# Nanobody swaps against an Enterobacterales amidase

A glutamate projects from a helix of the target, a putative N-acetylmuramoyl-L-alanine amidase from Enterobacterales, and the starting nanobody's CDR2 loop surrounds it with hydrogen bonds. Every verdict on binding here comes from a score for a predicted interface, so structures and outcomes alike are computed, not measured.

Target: MAHADIAPQRKDDPGPLFPWQQLAQQGIGAWPDAQRVNFYLAGRAPHTPVDTASLLELLARYGYDVKPDMTPREQRRVIMAFQMHFRPTLYNGEADAETQAIAEALLEKYGQD

Starting nanobody: QVQLQESGGGLVQAGGSLRLSCAASERIFSKRDMGWFRQGPGKEREFAAAITRILGITYYADSVKGRFTISRDNDKNTVYLQMNSLKPDDTAVYYCAAFRYLGGPEDYRADLADYWGQGTQVTVSS

Numbering runs sequentially along each chain, without an antibody scheme. Each candidate carries swaps made in the template, the best nanobody so far.

1. What follows from L55P and G103S, when the binder's L55 in CDR2 rests against target L56, E57, V66 and P68, and its G103 in CDR3 makes backbone hydrogen bonds to target Q100 and E104? Predicted binding is weaker. No reliable pose emerges, but proline lacks an amide hydrogen and may forfeit the leucine's backbone bond to E57.

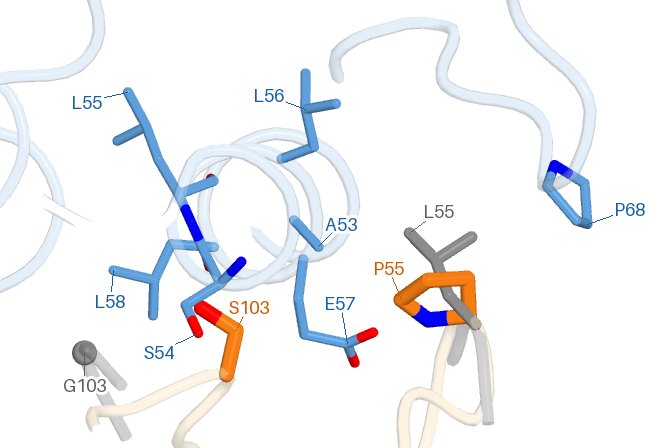
L55P and G103S are laid onto the template's pose near target E57 and P68, with old side chains gray, new ones orange and target residues blue. The close-ups each come from a single predicted structure, whose polar contacts are dashed; the description keeps to bonds found in a majority of the models.

2. Binder Y59 hydrogen-bonds to target D51 and S54, while G104 grazes target S54 and Q100, so how do Y59N and G104I fare? The pair is expected to hurt. The pose is uncertain; asparagine may fall short of the tyrosine's partners, or isoleucine may crowd the loop.

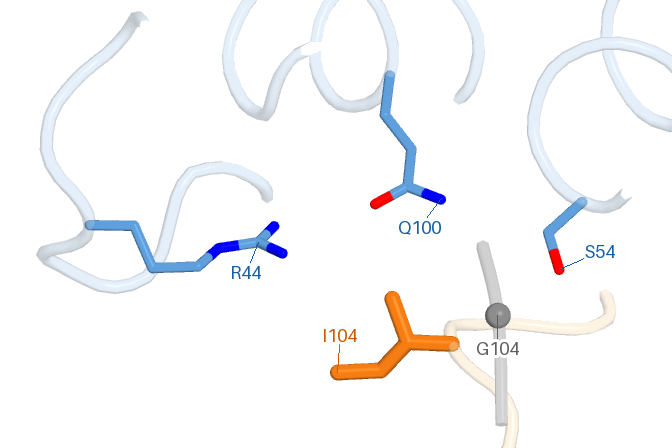
G104I is shown with target R44, S54 and Q100.

3. What about I57T and D107R, replacing an isoleucine that leans on target A53 and an aspartate near target E104? The predicted effect is positive, and both swaps enter the template. T57 only brushes A53, R107 approaches the similarly charged target R44, and binder G103 loses its bond to E104. Relief of repulsion between the acids may outweigh these costs.

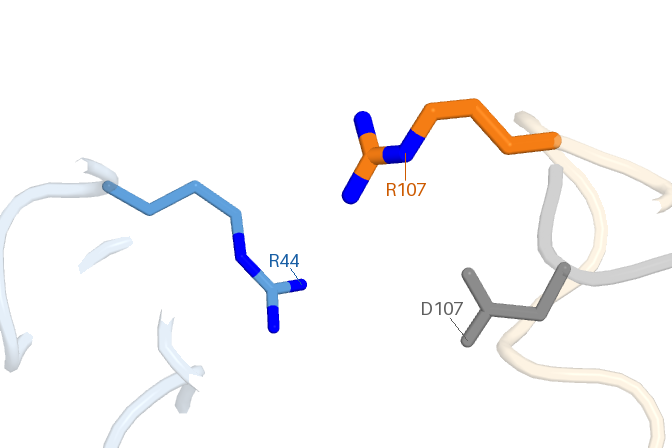
D107R appears near target R44, with the old binder laid onto the new pose.

4. How do T52N and R107W compare, given that T52 touches and hydrogen-bonds to target E57 and R107 lies near target R44? This candidate is far inferior by the score and cannot be placed confidently. Asparagine may fit E57 poorly, or tryptophan may be too bulky.

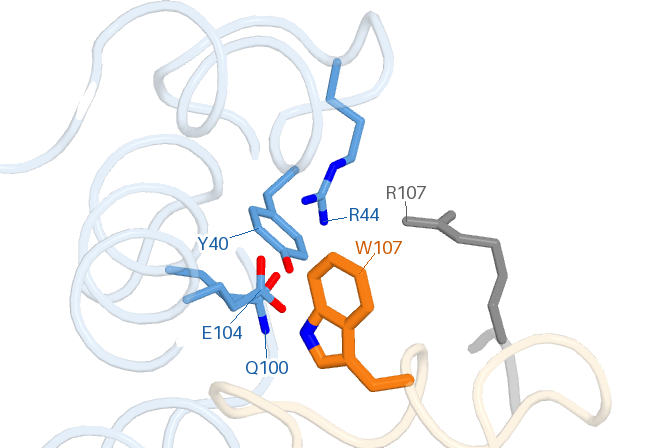
R107W is laid onto the template's pose among target Y40, R44 and E104.

5. What comes of R32K, L55Y and G103K, where R32 in CDR1 skims target D113, L55 lies against the target's L56, V66 and P68 patch, and G103 skims target Q100 and E104? Together they are predicted to be harmful. K32 makes only light contact, Y55 trades target V66 for A53, and K103 meets E104. Binder R53 loses its backbone bond to target E57, suggesting that CDR2 is displaced.

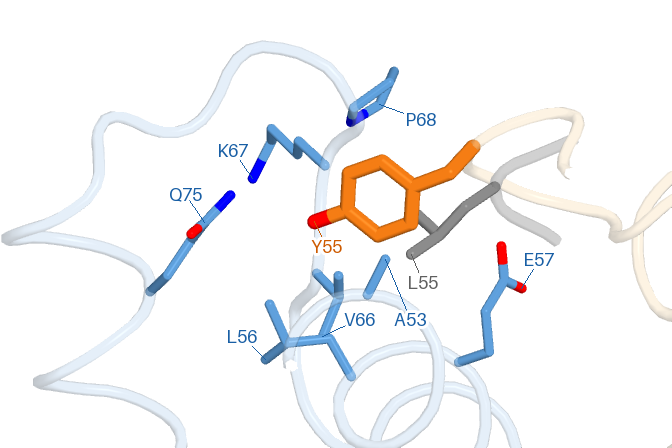
L55Y is shown with target A53, L56, V66 and P68.

6. Binder D33 sits near target E57, and R100 forms a salt bridge with target D113 while close to target R61; what do D33N and R100K do? Predicted binding is stronger, and both are carried forward. N33 grazes E57 and R61, K100 keeps the bridge, and binder R107 gains a salt bridge to target E104 and a bond to target Y40's backbone. Reduced like-charge repulsion is the likely reason.

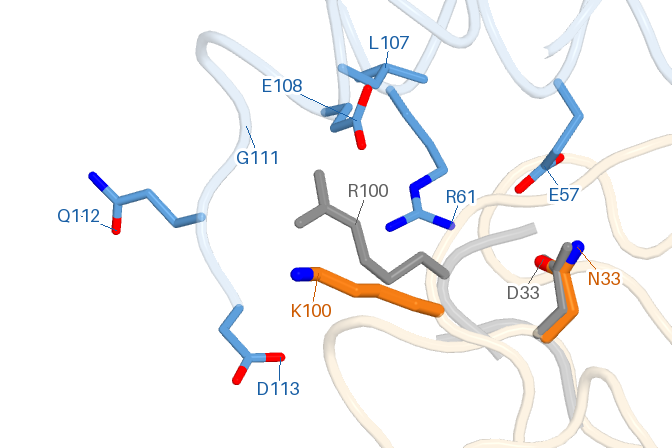
D33N and R100K appear with target E57, R61 and D113.

7. What if T52K and R107L replace the threonine bonded to target E57 and the arginine now paired with target E104? The predicted effect is strongly negative, with no dependable pose. Despite its complementary charge, lysine may be too long for this spot, and leucine cannot form a salt bridge.

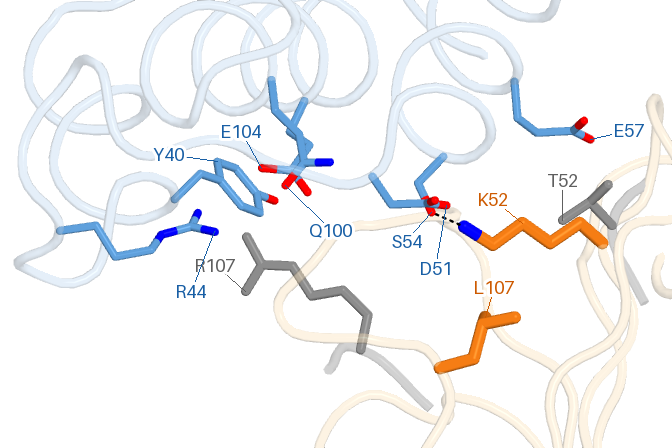
T52K and R107L are shown with target Y40, E57 and E104.

8. How does a candidate with Y59P, F99P and R107K do, when Y59 bonds to target D51 and S54, F99 brushes target R61, and R107 bonds to target Y40 and E104? It is much inferior by the score. Its placement is unresolved; the prolines could distort the binder's backbone, so lysine cannot be judged separately.

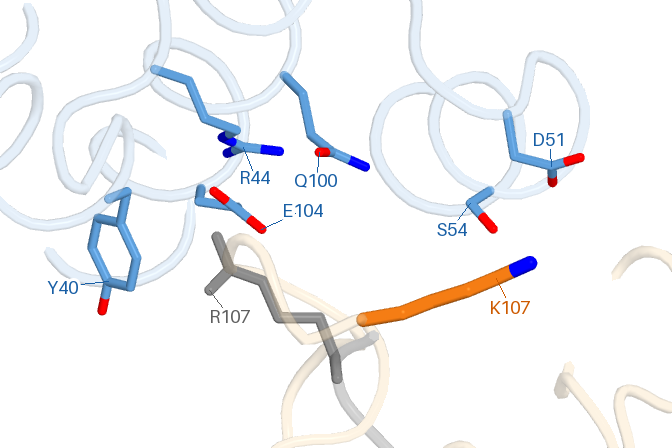
R107K appears with target Y40, R44 and E104.

9. Binder R32 and R107 now form salt bridges with target D113 and E104 respectively, so what follows from R32N and R107M? These swaps are expected to hurt. Neither new residue holds a lasting contact, which points to lost charge pairing, although the arginines need not matter equally.

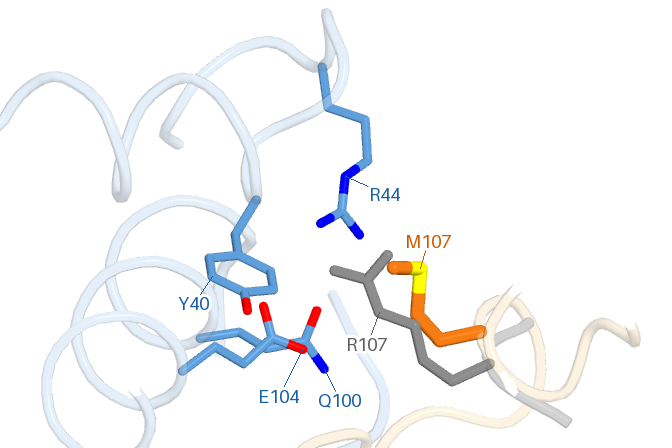
R107M is shown near target Y40, R44 and E104.

10. What happens with T52R and I54N, when both old residues bond to target E57 and I54 also covers target A60 and R61? Predicted binding is far weaker. No trustworthy pose results, but arginine may overfill the space beside E57, and asparagine gives up nonpolar surface.

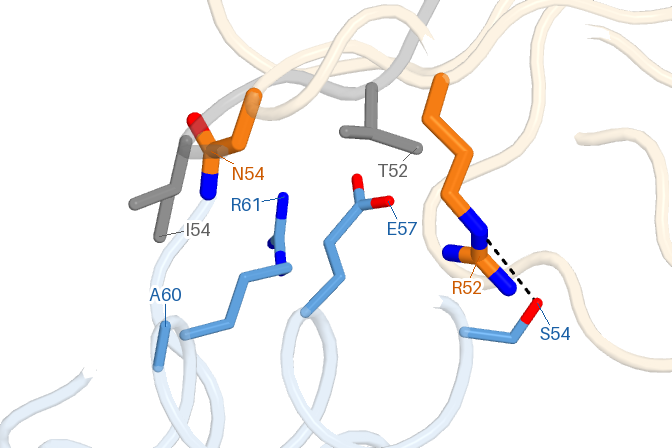
T52R and I54N appear with target E57, A60 and R61.

11. What of I54V, Y59F and P105E, with I54 against target E57, A60 and R61, Y59 bonded to target D51 and S54, and P105 resting on D51? The combination is predicted to be very harmful. V54 no longer reaches R61, F59 makes only glancing contact, and E105 finds no stable partner. The missing methylene and hydroxyl may both matter, and D51 may repel the glutamate.

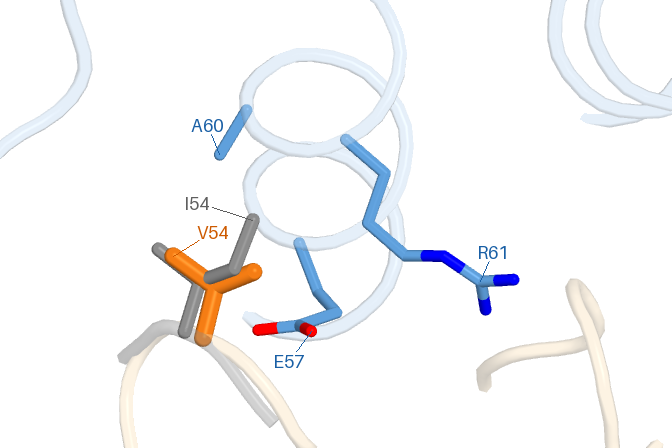
I54V is shown beside target E57, A60 and R61.

12. Binder R32 pairs with target D113, R53 bonds through its backbone to target E57, and F99 grazes target R61; how do R32Y, R53T and F99H fare? The candidate is superior by the score and becomes the template. T53 keeps the backbone bond, while Y32 and H99 make no persistent contact. The benefit may be indirect, since binder Y101 now meets target L58 and binder L102 meets target E104.

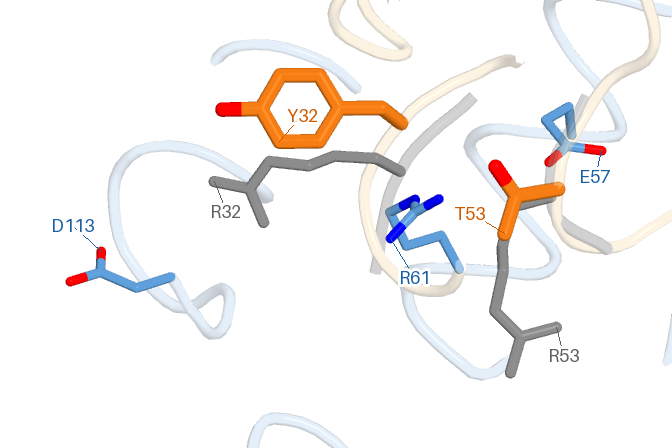
R32Y and R53T appear with target E57, R61 and D113.

13. What do Y101F and L102A bring, where Y101 lies against target L58, R61 and L107, and L102 against target Y40 and E104? The predicted effect is negative. F101 rests on target L107 and E108, and A102 falls out of contact. Thinner CDR3 packing probably outweighs new polar bonds elsewhere.

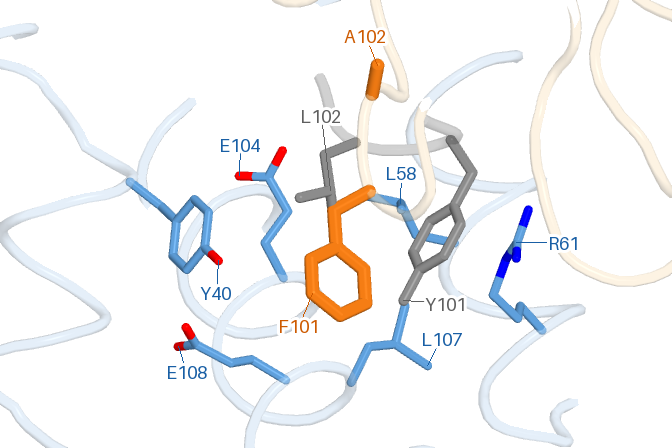
Y101F and L102A are shown with target Y40, L58, E104 and L107.

14. With K31 lying on target D113 and Y59 bonded to target D51 and S54, how do K31Y and Y59S turn out? They are expected to hurt considerably. Y31 touches target Q112 and makes a backbone bond to target R61, but S59 disengages. Serine is probably too short to put its hydroxyl where tyrosine did.

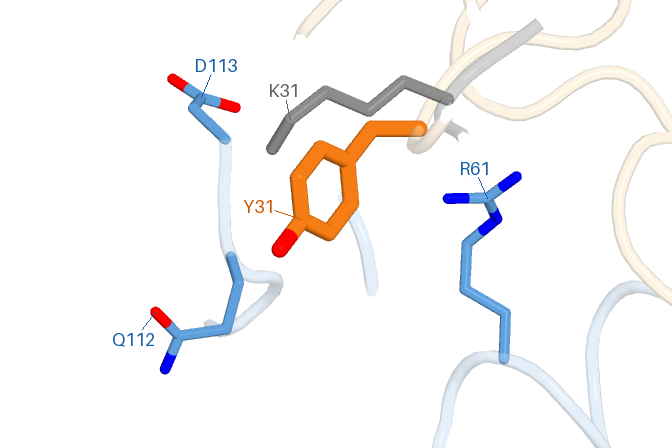
K31Y appears with target R61, Q112 and D113.

15. What results from S30N, Y101H and G103S, given that S30 brushes target R61, Y101 covers target L58, R61 and L107, and G103's backbone bonds to target E104? Predicted binding is much weaker. N30 still brushes R61, H101 retains only L107, and S103 turns to target S54 and E57. A smaller ring and a shifted loop may share the blame.

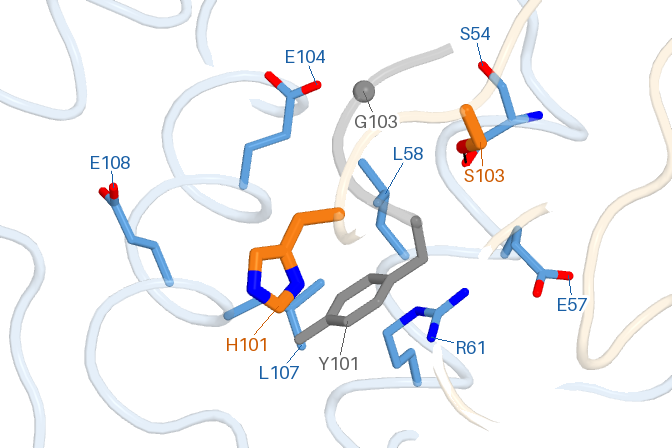
Y101H and G103S appear near target S54, L58 and L107, with the old binder laid onto the new pose.

16. How about T52D and G56R, at a threonine that hydrogen-bonds to target E57 and a glycine that just reaches it? The pair is predicted to be severely harmful. D52 presses against E57 without that bond, and R56 has no regular partner. Repulsion between the carboxylates is a likely cause.

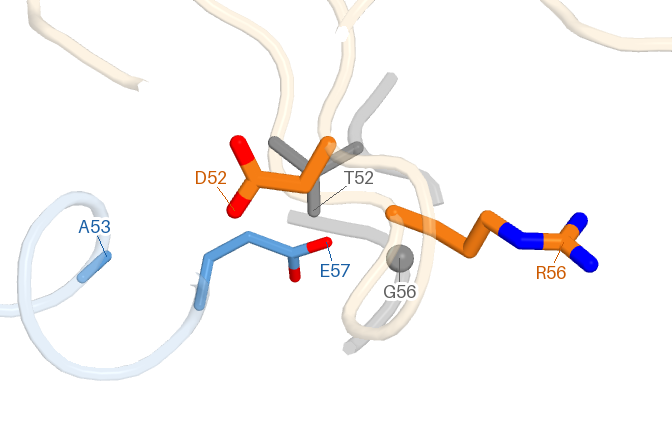
T52D and G56R are shown with target A53 and E57.

17. Binder L55 nestles among target L56, E57, A60, V66 and K67, and G104 skims target S54 and Q100; what do L55M and G104N change? By the score, the result is far inferior. M55 keeps similar packing and N104 touches only lightly, while binder L102 leaves target E104 and binder P105 leaves target D51. CDR3 may need glycine's flexibility, though the contacts hardly explain so large a drop.

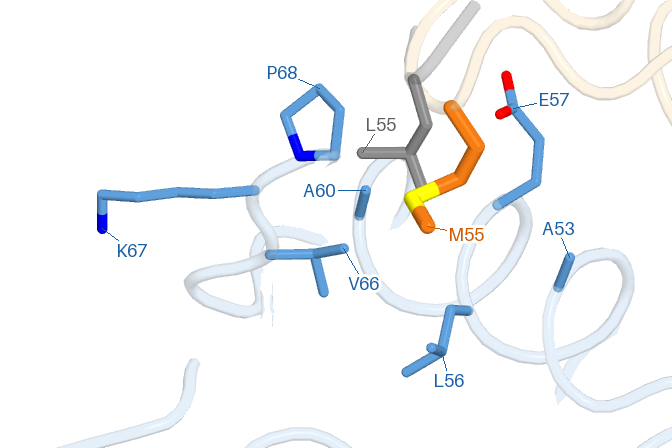
L55M appears among target L56, A60, V66 and P68.

18. What is the effect of Y101R and G103A, replacing the ring against target L58, R61 and L107 and the glycine bonded to target E104? Predicted binding is weaker. R101 holds only L107, and A103 exchanges its bond for contact with target S54. Arginine seems a poor substitute for the ring, and even a methyl group may redirect the loop.

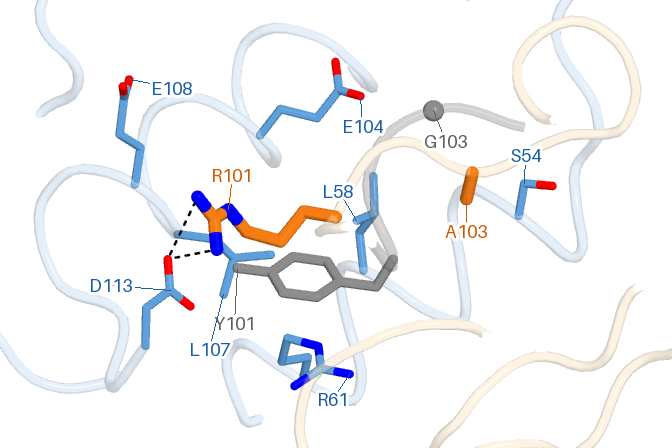
Y101R and G103A are shown with target S54, L58, E104 and L107.

The best design is candidate 12, which carries R32Y, D33N, R53T, I57T, F99H, R100K and D107R. Its predicted binding is far stronger than the starting nanobody's, and its interface is modelled with moderate confidence.

Final nanobody: QVQLQESGGGLVQAGGSLRLSCAASERIFSKYNMGWFRQGPGKEREFAAAITTILGTTYYADSVKGRFTISRDNDKNTVYLQMNSLKPDDTAVYYCAAHKYLGGPERYRADLADYWGQGTQVTVSS

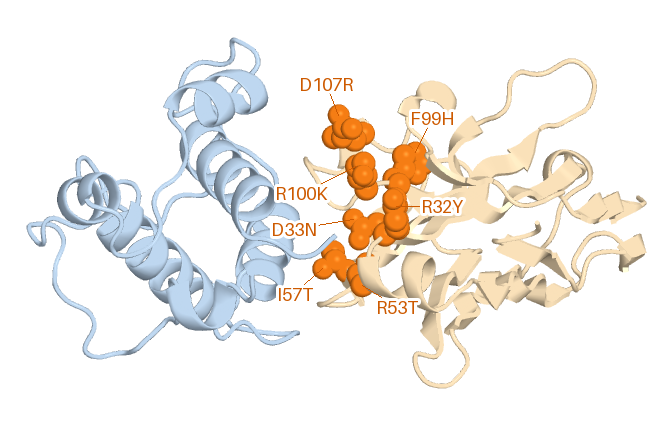
The final complex shows the target in pale blue, the binder in pale orange and the side chains changed from the start as orange spheres.

The predictions favor a CDR2 that holds target E57 through a small hydroxyl side chain at binder position 52 and the backbone of positions 53 to 55. Beside it, they favor aliphatic I54 and L55 on the target's L56, A60 and V66 surface, and Y59 reaching target D51 and S54. In CDR3 they favor Y101 against target L58, R61 and L107, L102 against target Y40 and E104, and glycines at 103 and 104. They also lean toward a neutral residue at binder position 33 and arginine at 107, although that arginine's contacts come and go.

Because swaps always come in groups, each preference is an inference. On that footing, the predictions argue against acids facing target D51, E57 or E104, long or charged side chains at binder position 52, new prolines, and replacing either of the binder's Y59 and Y101.